Mutating an antibody Fv against a Chromobacterium XRE family regulator

The target is an XRE family transcriptional regulator from Chromobacterium, or possibly one domain of it. Its binding site combines a helical surface with an adjoining loop.

Target sequence: MKLNTMTAQERKALAEAAGTDHVYLYQCGAGLRKPSPDLCRRIVKADPRFLLSDLRPDIWDANTSVAVSSNDECMNSEVQS

Starting Fv: VH: EVQLVESGGGLVQPGGSLRLSCAASGFTVDKYWMHWVRQAPGKGLEWVASIHEEEDVTSYADSVKGRFTISADTSKNTAYLQMNSLRAEDTAVYYCARGPGADVPPPFARLFMAYWGQGTLVTVSS VL: DIQMTQSPSSLSASVGDRVTITCRASQSIGDNLAWYQQKPGKAPKLLIYSASTLQSGVPSRFSGSRSGTDFTLTISSLQPEDFATYYCQQLDGYLTFTFGQGTKVEIK

Predicted starting complex, target first:
């Protein structure tokens, strides 16, 4: 699931549920800003169609269960999907 | 063919108001990023405001926030710039512009200004 | 706000010369930069977006590149129709655009 495929209505609903702003989600979907790891987790909780790797592929591998904080630790580890 | 035609420029006193129009053809204004960019005589380009009507997103240069309002009317296929509290430094040719397309990758590239009108002159003078 | 420092402010070159124009961003902007050409009395024309992607219909003698926060527009073999002013433009993370000051290219 990708943020840039959402309609404005869907994005506004996600923003409310995740405790963020719909314009900020637009900026993230456009590739202009990167959501924090904590926001990524709130997004996935609010809409389980998202994977953490959809939101921050530089932090999470699609095959990894390891969450990486925003403090510049990046883990590229392989885990079963 | 994509065309953008600006109108509504003219002479206005400081503190006055003016509304610019950007009539579009060959596309629907609500589906694309629409922009206003100005150029004072003999000077460089300055971005003013942008809108994507369908995404419900607007942005403004700090120099015009609170004074200018960008909008779009899908039924008339026209973008507007409402300019209030005009100042001498707002004197410029105002261009309307559109993004490259809805499907251009990456998504941020859709905001750059691929199509331009020929501009309308706004003169703010006593 | 992100500032764009464009250099040089003007240059003169002969037909066939390789021309290089530089913009430096005050902060990292990734590839969020475009280059425009403007001829006297005309609206700007998009040349390059995403730092290095040529807009449709733009001759291949134009190219763009990035090294960190330094962006370069190169015209590999200057043609008479390339007499113009060139602007870089950045897009920041808050949907704010900033143009460079411009580079006037004069052909000898």
């Amino acid at each position: 699931m990708k943020l840039n495929t959402m309609t404005a209505q869907e994005r506004k609903a996600l923003a409310e549920a995740a405790g963020t702003d719909h314009v900020y989600l637009y900026q993230c979907g456009a590739g202009l800003r990167k959501p924090s790891p904590d926001l990524c987790r709130r997004i996935v909780k609010a809409d389980p169609r998202f994977l953490l790797s959809d939101l921050r592929p530089d932090i999470w591998d699609a095959n990894t269960s390891v969450a990486v904080s925003s403090n510049d630790e990046c883990m590229n580890s392989e885990v079963q999907s | 063919e994509v065309q953008l035609v600006e109108s509504g420029g003219g002479l206005v006193q400081p503190g006055g108001s003016l509304r610019l129009s950007c009539a579009a053809s060959g596309f629907t204004v609500d589906k694309y990023w629409m922009h206003w960019v100005r150029q004072a005589p003999g000077k460089g380009l300055e971005w003013v405001a942008s809108i994507h009507e369908e995404e419900d997103v607007t942005s403004y240069a700090d120099s015009v926030k609170g004074r200018f309002t960008i909008s779009a009317d899908t039924s008339k296929n026209t973008a507007y710039l409402q300019m209030n509290s005009l100042r001498a430094e707002d004197t410029a040719v105002y261009y309307c512009a559109r993004g490259p397309g809805a499907d251009v990758p990456p998504p941020f590239a859709r905001l750059f200004m691929a199509y331009w009108g020929q501009g309308t002159l706004v003169t703010v003078s006593s | 706000d992100i500032q764009m420092t464009q250099s040089p402010s003007s240059l003169s070159a002969s037909v066939g010369d390789r021309v290089t124009i530089t913009c430096r961003a005050s902060q990292s902007i990734g590839d969020n930069l475009a280059w425009y050409q403007q001829k006297p009395g005309k609206a700007p024309k998009l040349l390059i977006y995403s730092a290095s992607t040529l807009q449709s219909g733009v001759p291949s003698r134009f190219s763009g590149s990035r090294s960190g926060t330094d962006f370069t527009l190169t015209i590999s073999s200057l043609q008479p129709e390339d007499f113009a002013t060139y602007y870089c433009q950045q897009l920041d993370g808050y949907l704010t655009f900033t143009f460079g000051q411009g580079t006037k290219v004069e052909i000898k």

Binder residues are marked VH or VL and numbered sequentially along each chain, without an antibody numbering scheme. All structures and binding effects described here are computed predictions, not measurements.

At the start, VH W33, E55 and V57 and VL L95 gather around target Y26, while VH E55 and D56 form salt bridges with target R11 and K12. VH P107 and F108 and VL L91 and Y94 cover the target from A30 to R33. Each design is made from and compared with the baseline, the best design so far.

Design 1. VH E55D + VL G93S + VL L95A is predicted to bind far worse than the starting Fv. The mutations shorten the acid paired with target R11, enlarge a glycine at the interface's edge, and trim a leucine lying against target Y26 and Q27. No reliable arrangement of the complex emerges, so the new contacts are unknown.

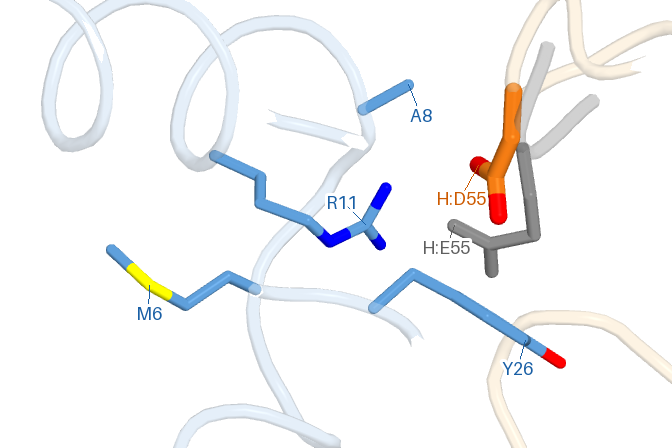
VH E55D is overlaid on the baseline pose near target R11 and Y26, with the old side chain gray, the new one orange and target residues blue. Each close-up shows one of several predicted models, with close polar atoms joined by dashes; a bond that most other predictions lack is treated as absent in the text.

Design 2. VH E55G + VH F108Y + VL G93S scores far below the baseline. Glycine cannot make the salt bridge to target R11, and tyrosine adds a hydroxyl to a ring that rests on nonpolar target L32. Either could hurt, but the Fv's placement is uncertain and no mutation can be singled out.

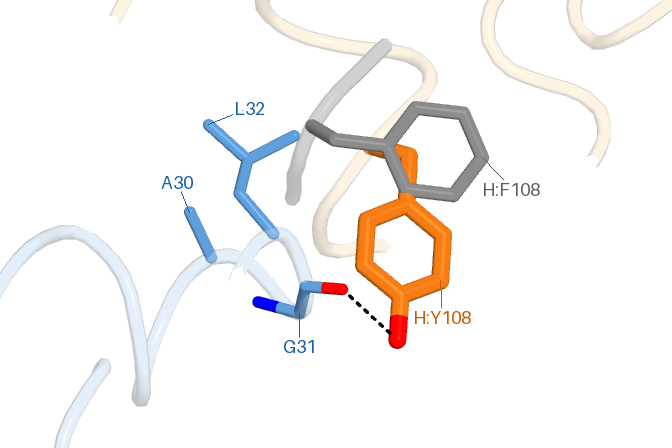
VH F108Y is shown with target A30, G31 and L32.

Design 3. VH E55D alone is a poorer predicted binder. In this CDR-H2 position, aspartate still pairs with target R11 and touches target Y26, so the contacts do not explain the drop. The shorter side chain may reach the same partners with less favorable geometry.

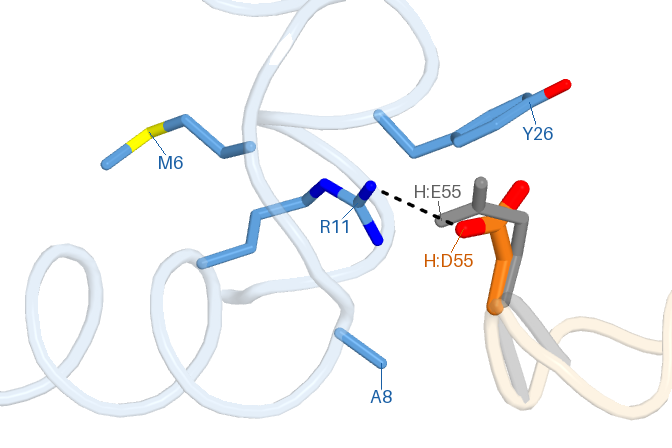
VH E55D appears beside target A8, R11 and Y26.

Design 4. VH E55Y + VH D56N + VL Y94T is predicted to bind much worse. Both acids facing target R11 and K12 become neutral, and the ring against target R33 disappears. Losing partners for these basic residues together is a plausible cause, though there is no dependable structure to confirm it.

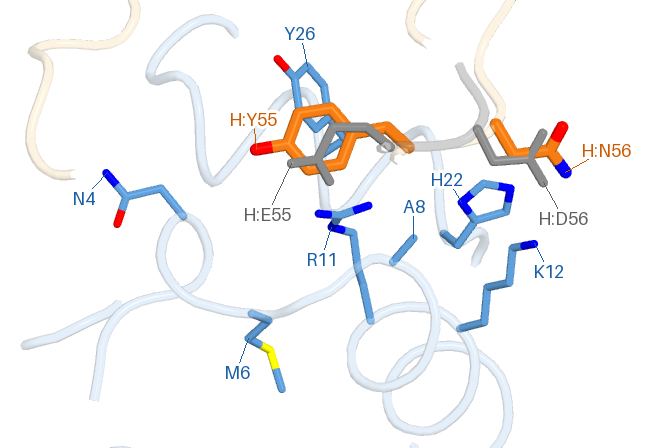
VH E55Y + VH D56N is overlaid on the baseline pose near target R11, K12, H22 and Y26.

Design 5. VH D56E + VH L111Y + VL L95I is a far poorer predicted binder. The acid paired with target K12 lengthens, a leucine grazing target Y26 becomes a bulky ring, and the leucine against target Y26 and Q27 changes its branching. Charge is preserved, which suggests a problem of shape, but the modelled complex is too uncertain to locate it.

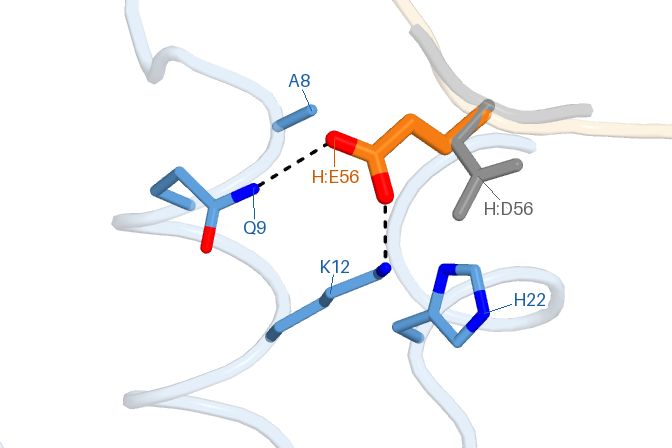
VH D56E is shown with target A8, K12 and H22.

Design 6. VL L91V + VL L95A scores far below the baseline. These CDR-L3 leucines contact target L32 and target Y26 and Q27, respectively. Shrinking both probably leaves less nonpolar surface buried, and the Fv finds no convincing position on the target.

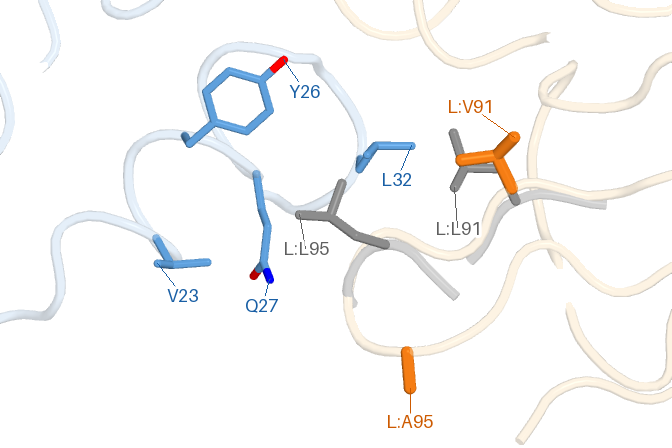
VL L91V + VL L95A is overlaid on the baseline pose near target Y26, Q27 and L32.

Design 7. VH D56R by itself is predicted to bind far worse. The aspartate lies against target H22 and pairs with target K12, whereas arginine would bring a long, positive side chain toward that lysine. Repulsion or crowding is likely, although the new contacts cannot be established.

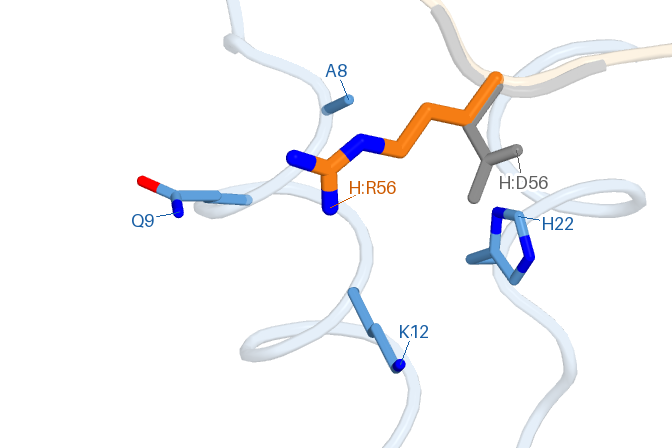
VH D56R appears beside target K12 and H22.

Design 8. VL Y94F scores below the baseline. The ring stays against target R33, but its hydrogen bond to that arginine is gone. Since the hydroxyl is the only chemical difference, the bond appears useful in this setting.

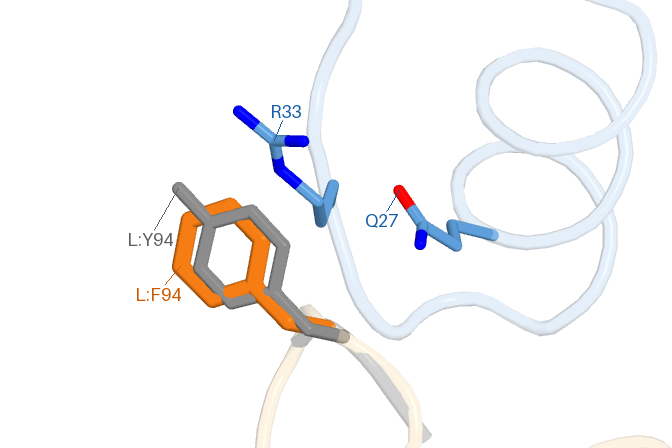
VL Y94F is shown with target Q27 and R33.

Design 9. VH E54Y + VH P107E + VL L91R is a much poorer predicted binder. VH E54 only skims target A8, but the proline sits against target N4 and A30, and the leucine against target L32. Putting charges into those close contacts may be costly, though no trustworthy pose is available to show it.

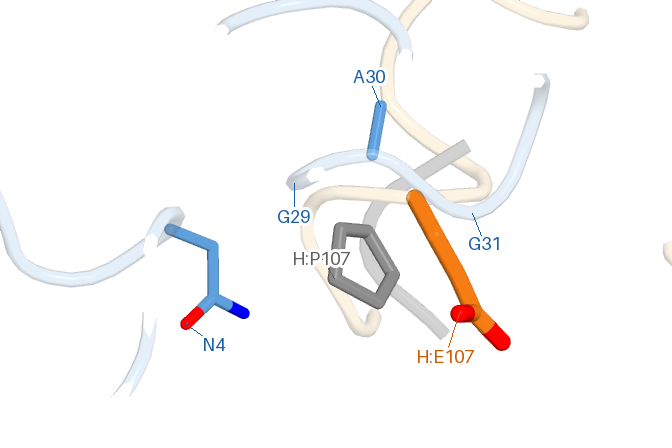
VH P107E is overlaid on the baseline pose near target N4, G29, A30 and G31.

Design 10. VL N32R is predicted to bind better and becomes the baseline. This CDR-L1 position hardly reaches target L32 before or after, so its own contacts do not explain the gain. Elsewhere, VH E55 now meets target A8 and VH D56 gains a backbone hydrogen bond with target H22, suggesting a small shift in how the Fv sits.

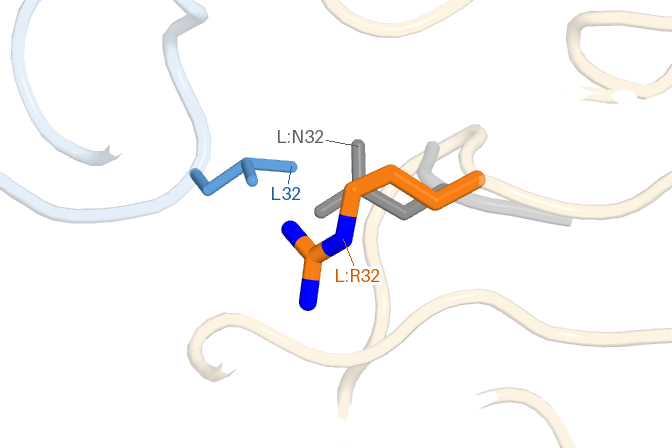
VL N32R appears beside target L32.

Design 11. VH E55M + VH F108W scores above the baseline, and both mutations are carried forward. Methionine stays against target Y26 and trades the salt bridge with target R11 for a backbone hydrogen bond. Tryptophan keeps the main-chain hydrogen bond to target A30 and adds contact with target G31 and L32. Meanwhile, VH D56 loses its bond to target H22, and VH V57 its contact with target V23. The larger ring may outweigh these losses, but neither mutation is tested alone.

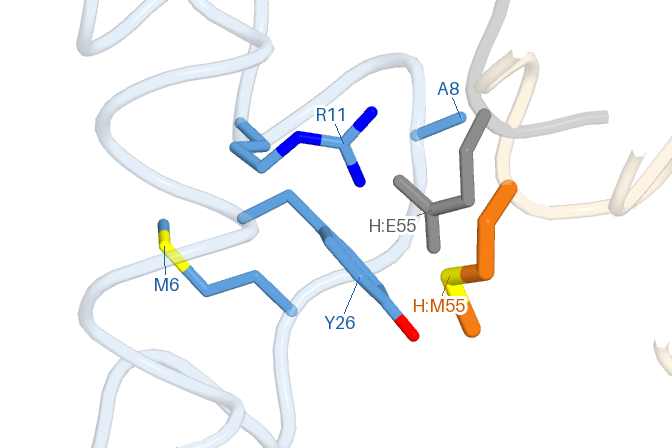
VH E55M is shown with target A8, R11 and Y26.

Design 12. VH D56Y + VH L111F is predicted to bind far worse. Tyrosine removes the charge paired with target K12, while phenylalanine enlarges a residue now just brushing target L32. The pose is unresolved, but the result fits a preference for a small acid at VH 56.

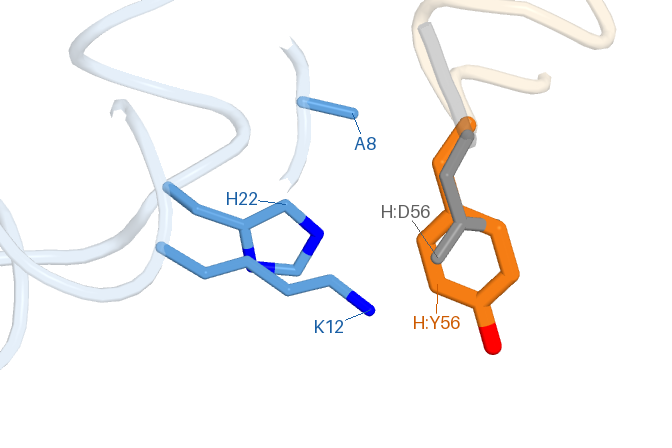
VH D56Y appears beside target A8, K12 and H22.

Design 13. VH P107F + VL G93L scores about level with the baseline and is not kept. Phenylalanine retains contact with target A30 and adds target N4. The new leucine settles against target L32 and R33, which glycine hardly reaches, but VL L91 loses contact with target L32. The gains and the loss may cancel.

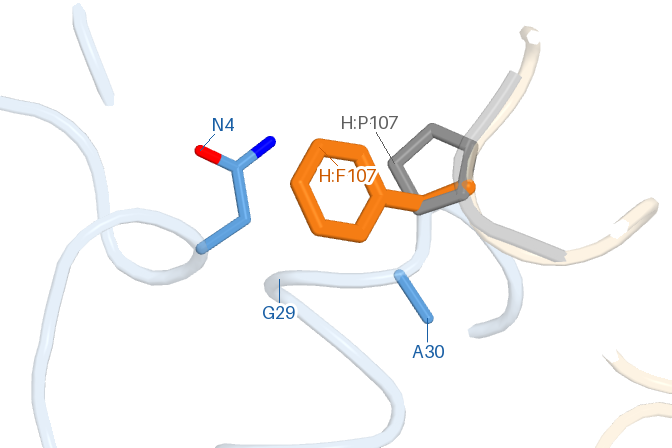
VH P107F is shown with target N4, G29 and A30.

Design 14. VH V57Q + VL Y94V is a far poorer predicted binder. A polar amide replaces the valine against target Y26, and a short branched side chain replaces the ring against target R33. Both could weaken packing, though the complex is too ill-defined to tell.

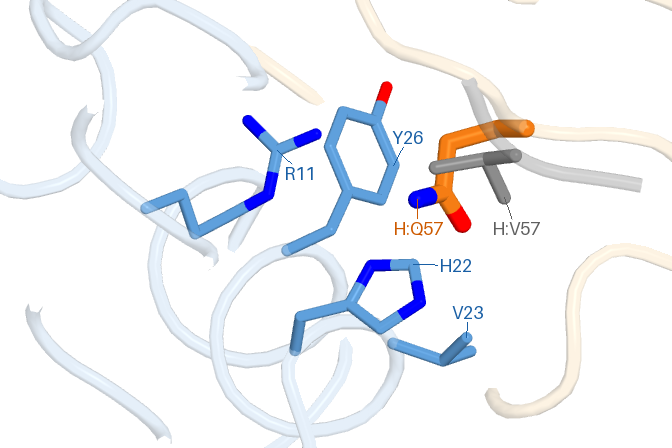
VH V57Q appears beside target H22, V23 and Y26.

Design 15. VH W108D alone scores far below the baseline. A small acid replaces the broad ring covering target G31 and L32, and no credible pose remains. Aspartate could in principle make the same main-chain bond to target A30, so the likely cause is lost nonpolar contact or the cost of burying a charge.

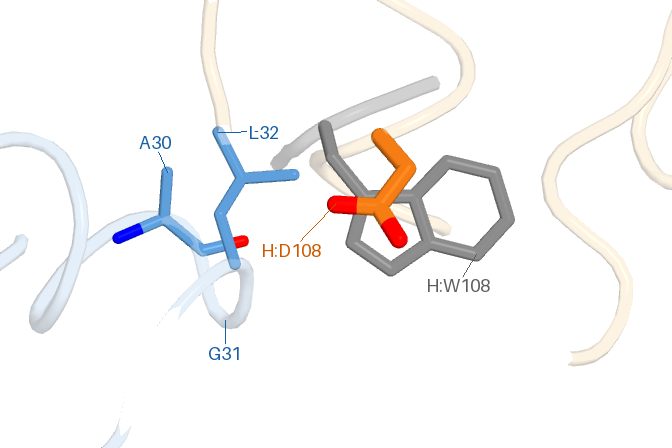
VH W108D is overlaid on the baseline pose near target A30, G31 and L32.

Design 16. VH E53P + VH M55E + VH V57I is a better predicted binder and becomes the baseline. The restored glutamate stays against target Y26, regains target A8 and the salt bridge with target R11, and makes a backbone hydrogen bond with target H22, as VH D56 again does. Isoleucine, one carbon larger than valine, reaches target V23 as well as Y26. VH 53 has no lasting target contact in either form, although proline might stiffen CDR-H2. The credit cannot be divided among the mutations.

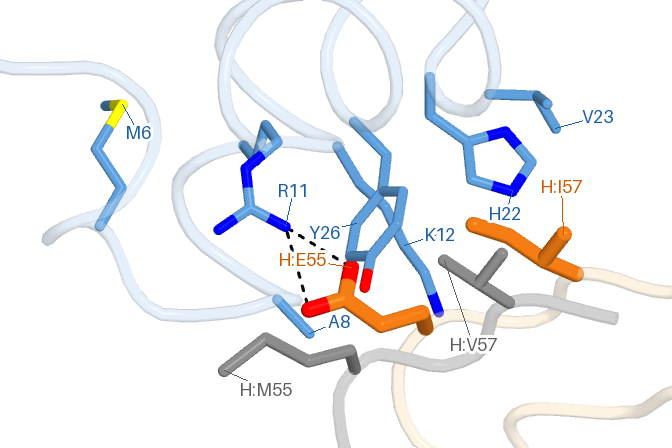
VH M55E + VH V57I is shown with target A8, R11, H22, V23 and Y26.

Design 16 is the best overall. It carries VH E53P + VH V57I + VH F108W + VL N32R, has a confidently modelled interface, and is predicted to bind far better than the starting Fv.

Final Fv: VH: EVQLVESGGGLVQPGGSLRLSCAASGFTVDKYWMHWVRQAPGKGLEWVASIHPEEDITSYADSVKGRFTISADTSKNTAYLQMNSLRAEDTAVYYCARGPGADVPPPWARLFMAYWGQGTLVTVSS VL: DIQMTQSPSSLSASVGDRVTITCRASQSIGDRLAWYQQKPGKAPKLLIYSASTLQSGVPSRFSGSRSGTDFTLTISSLQPEDFATYYCQQLDGYLTFTFGQGTKVEIK

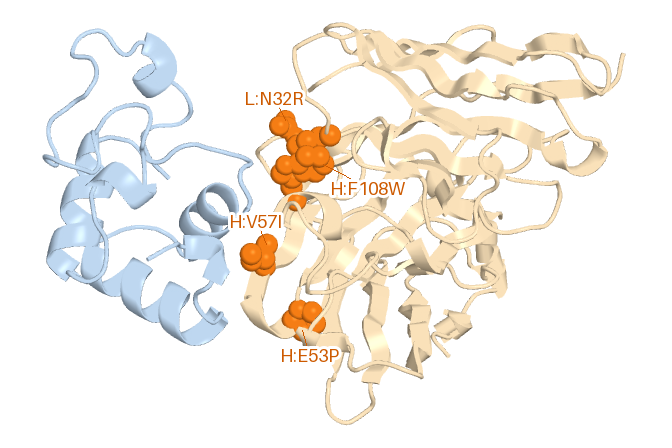
The final complex is shown with the target pale blue, the binder pale orange and side chains that differ from the start as orange spheres.

On the target's helical surface, the predictions favor acids at VH 55 and 56 and nonpolar packing around target Y26. Glutamate at VH 55 pairs with target R11 and does better than aspartate, although methionine is tolerated alongside VH W108. Every design replacing VH D56 fares far worse, but only arginine is tested alone, and the final model retains its backbone bond to target H22 without the salt bridge to target K12. VH W33, never varied, and a branched nonpolar residue at VH 57 cover target Y26.

Around the target's loop, the predictions favor a large aromatic at VH 108, tyrosine at VL 94 against target R33, leucines at VL 91 and 95, and arginine at VL 32. Support for the leucines, as for VH 57, comes only from combined mutations. The predictions argue against reversing the charge at VH 56, placing an acid at VH 108, or shrinking both CDR-L3 leucines together.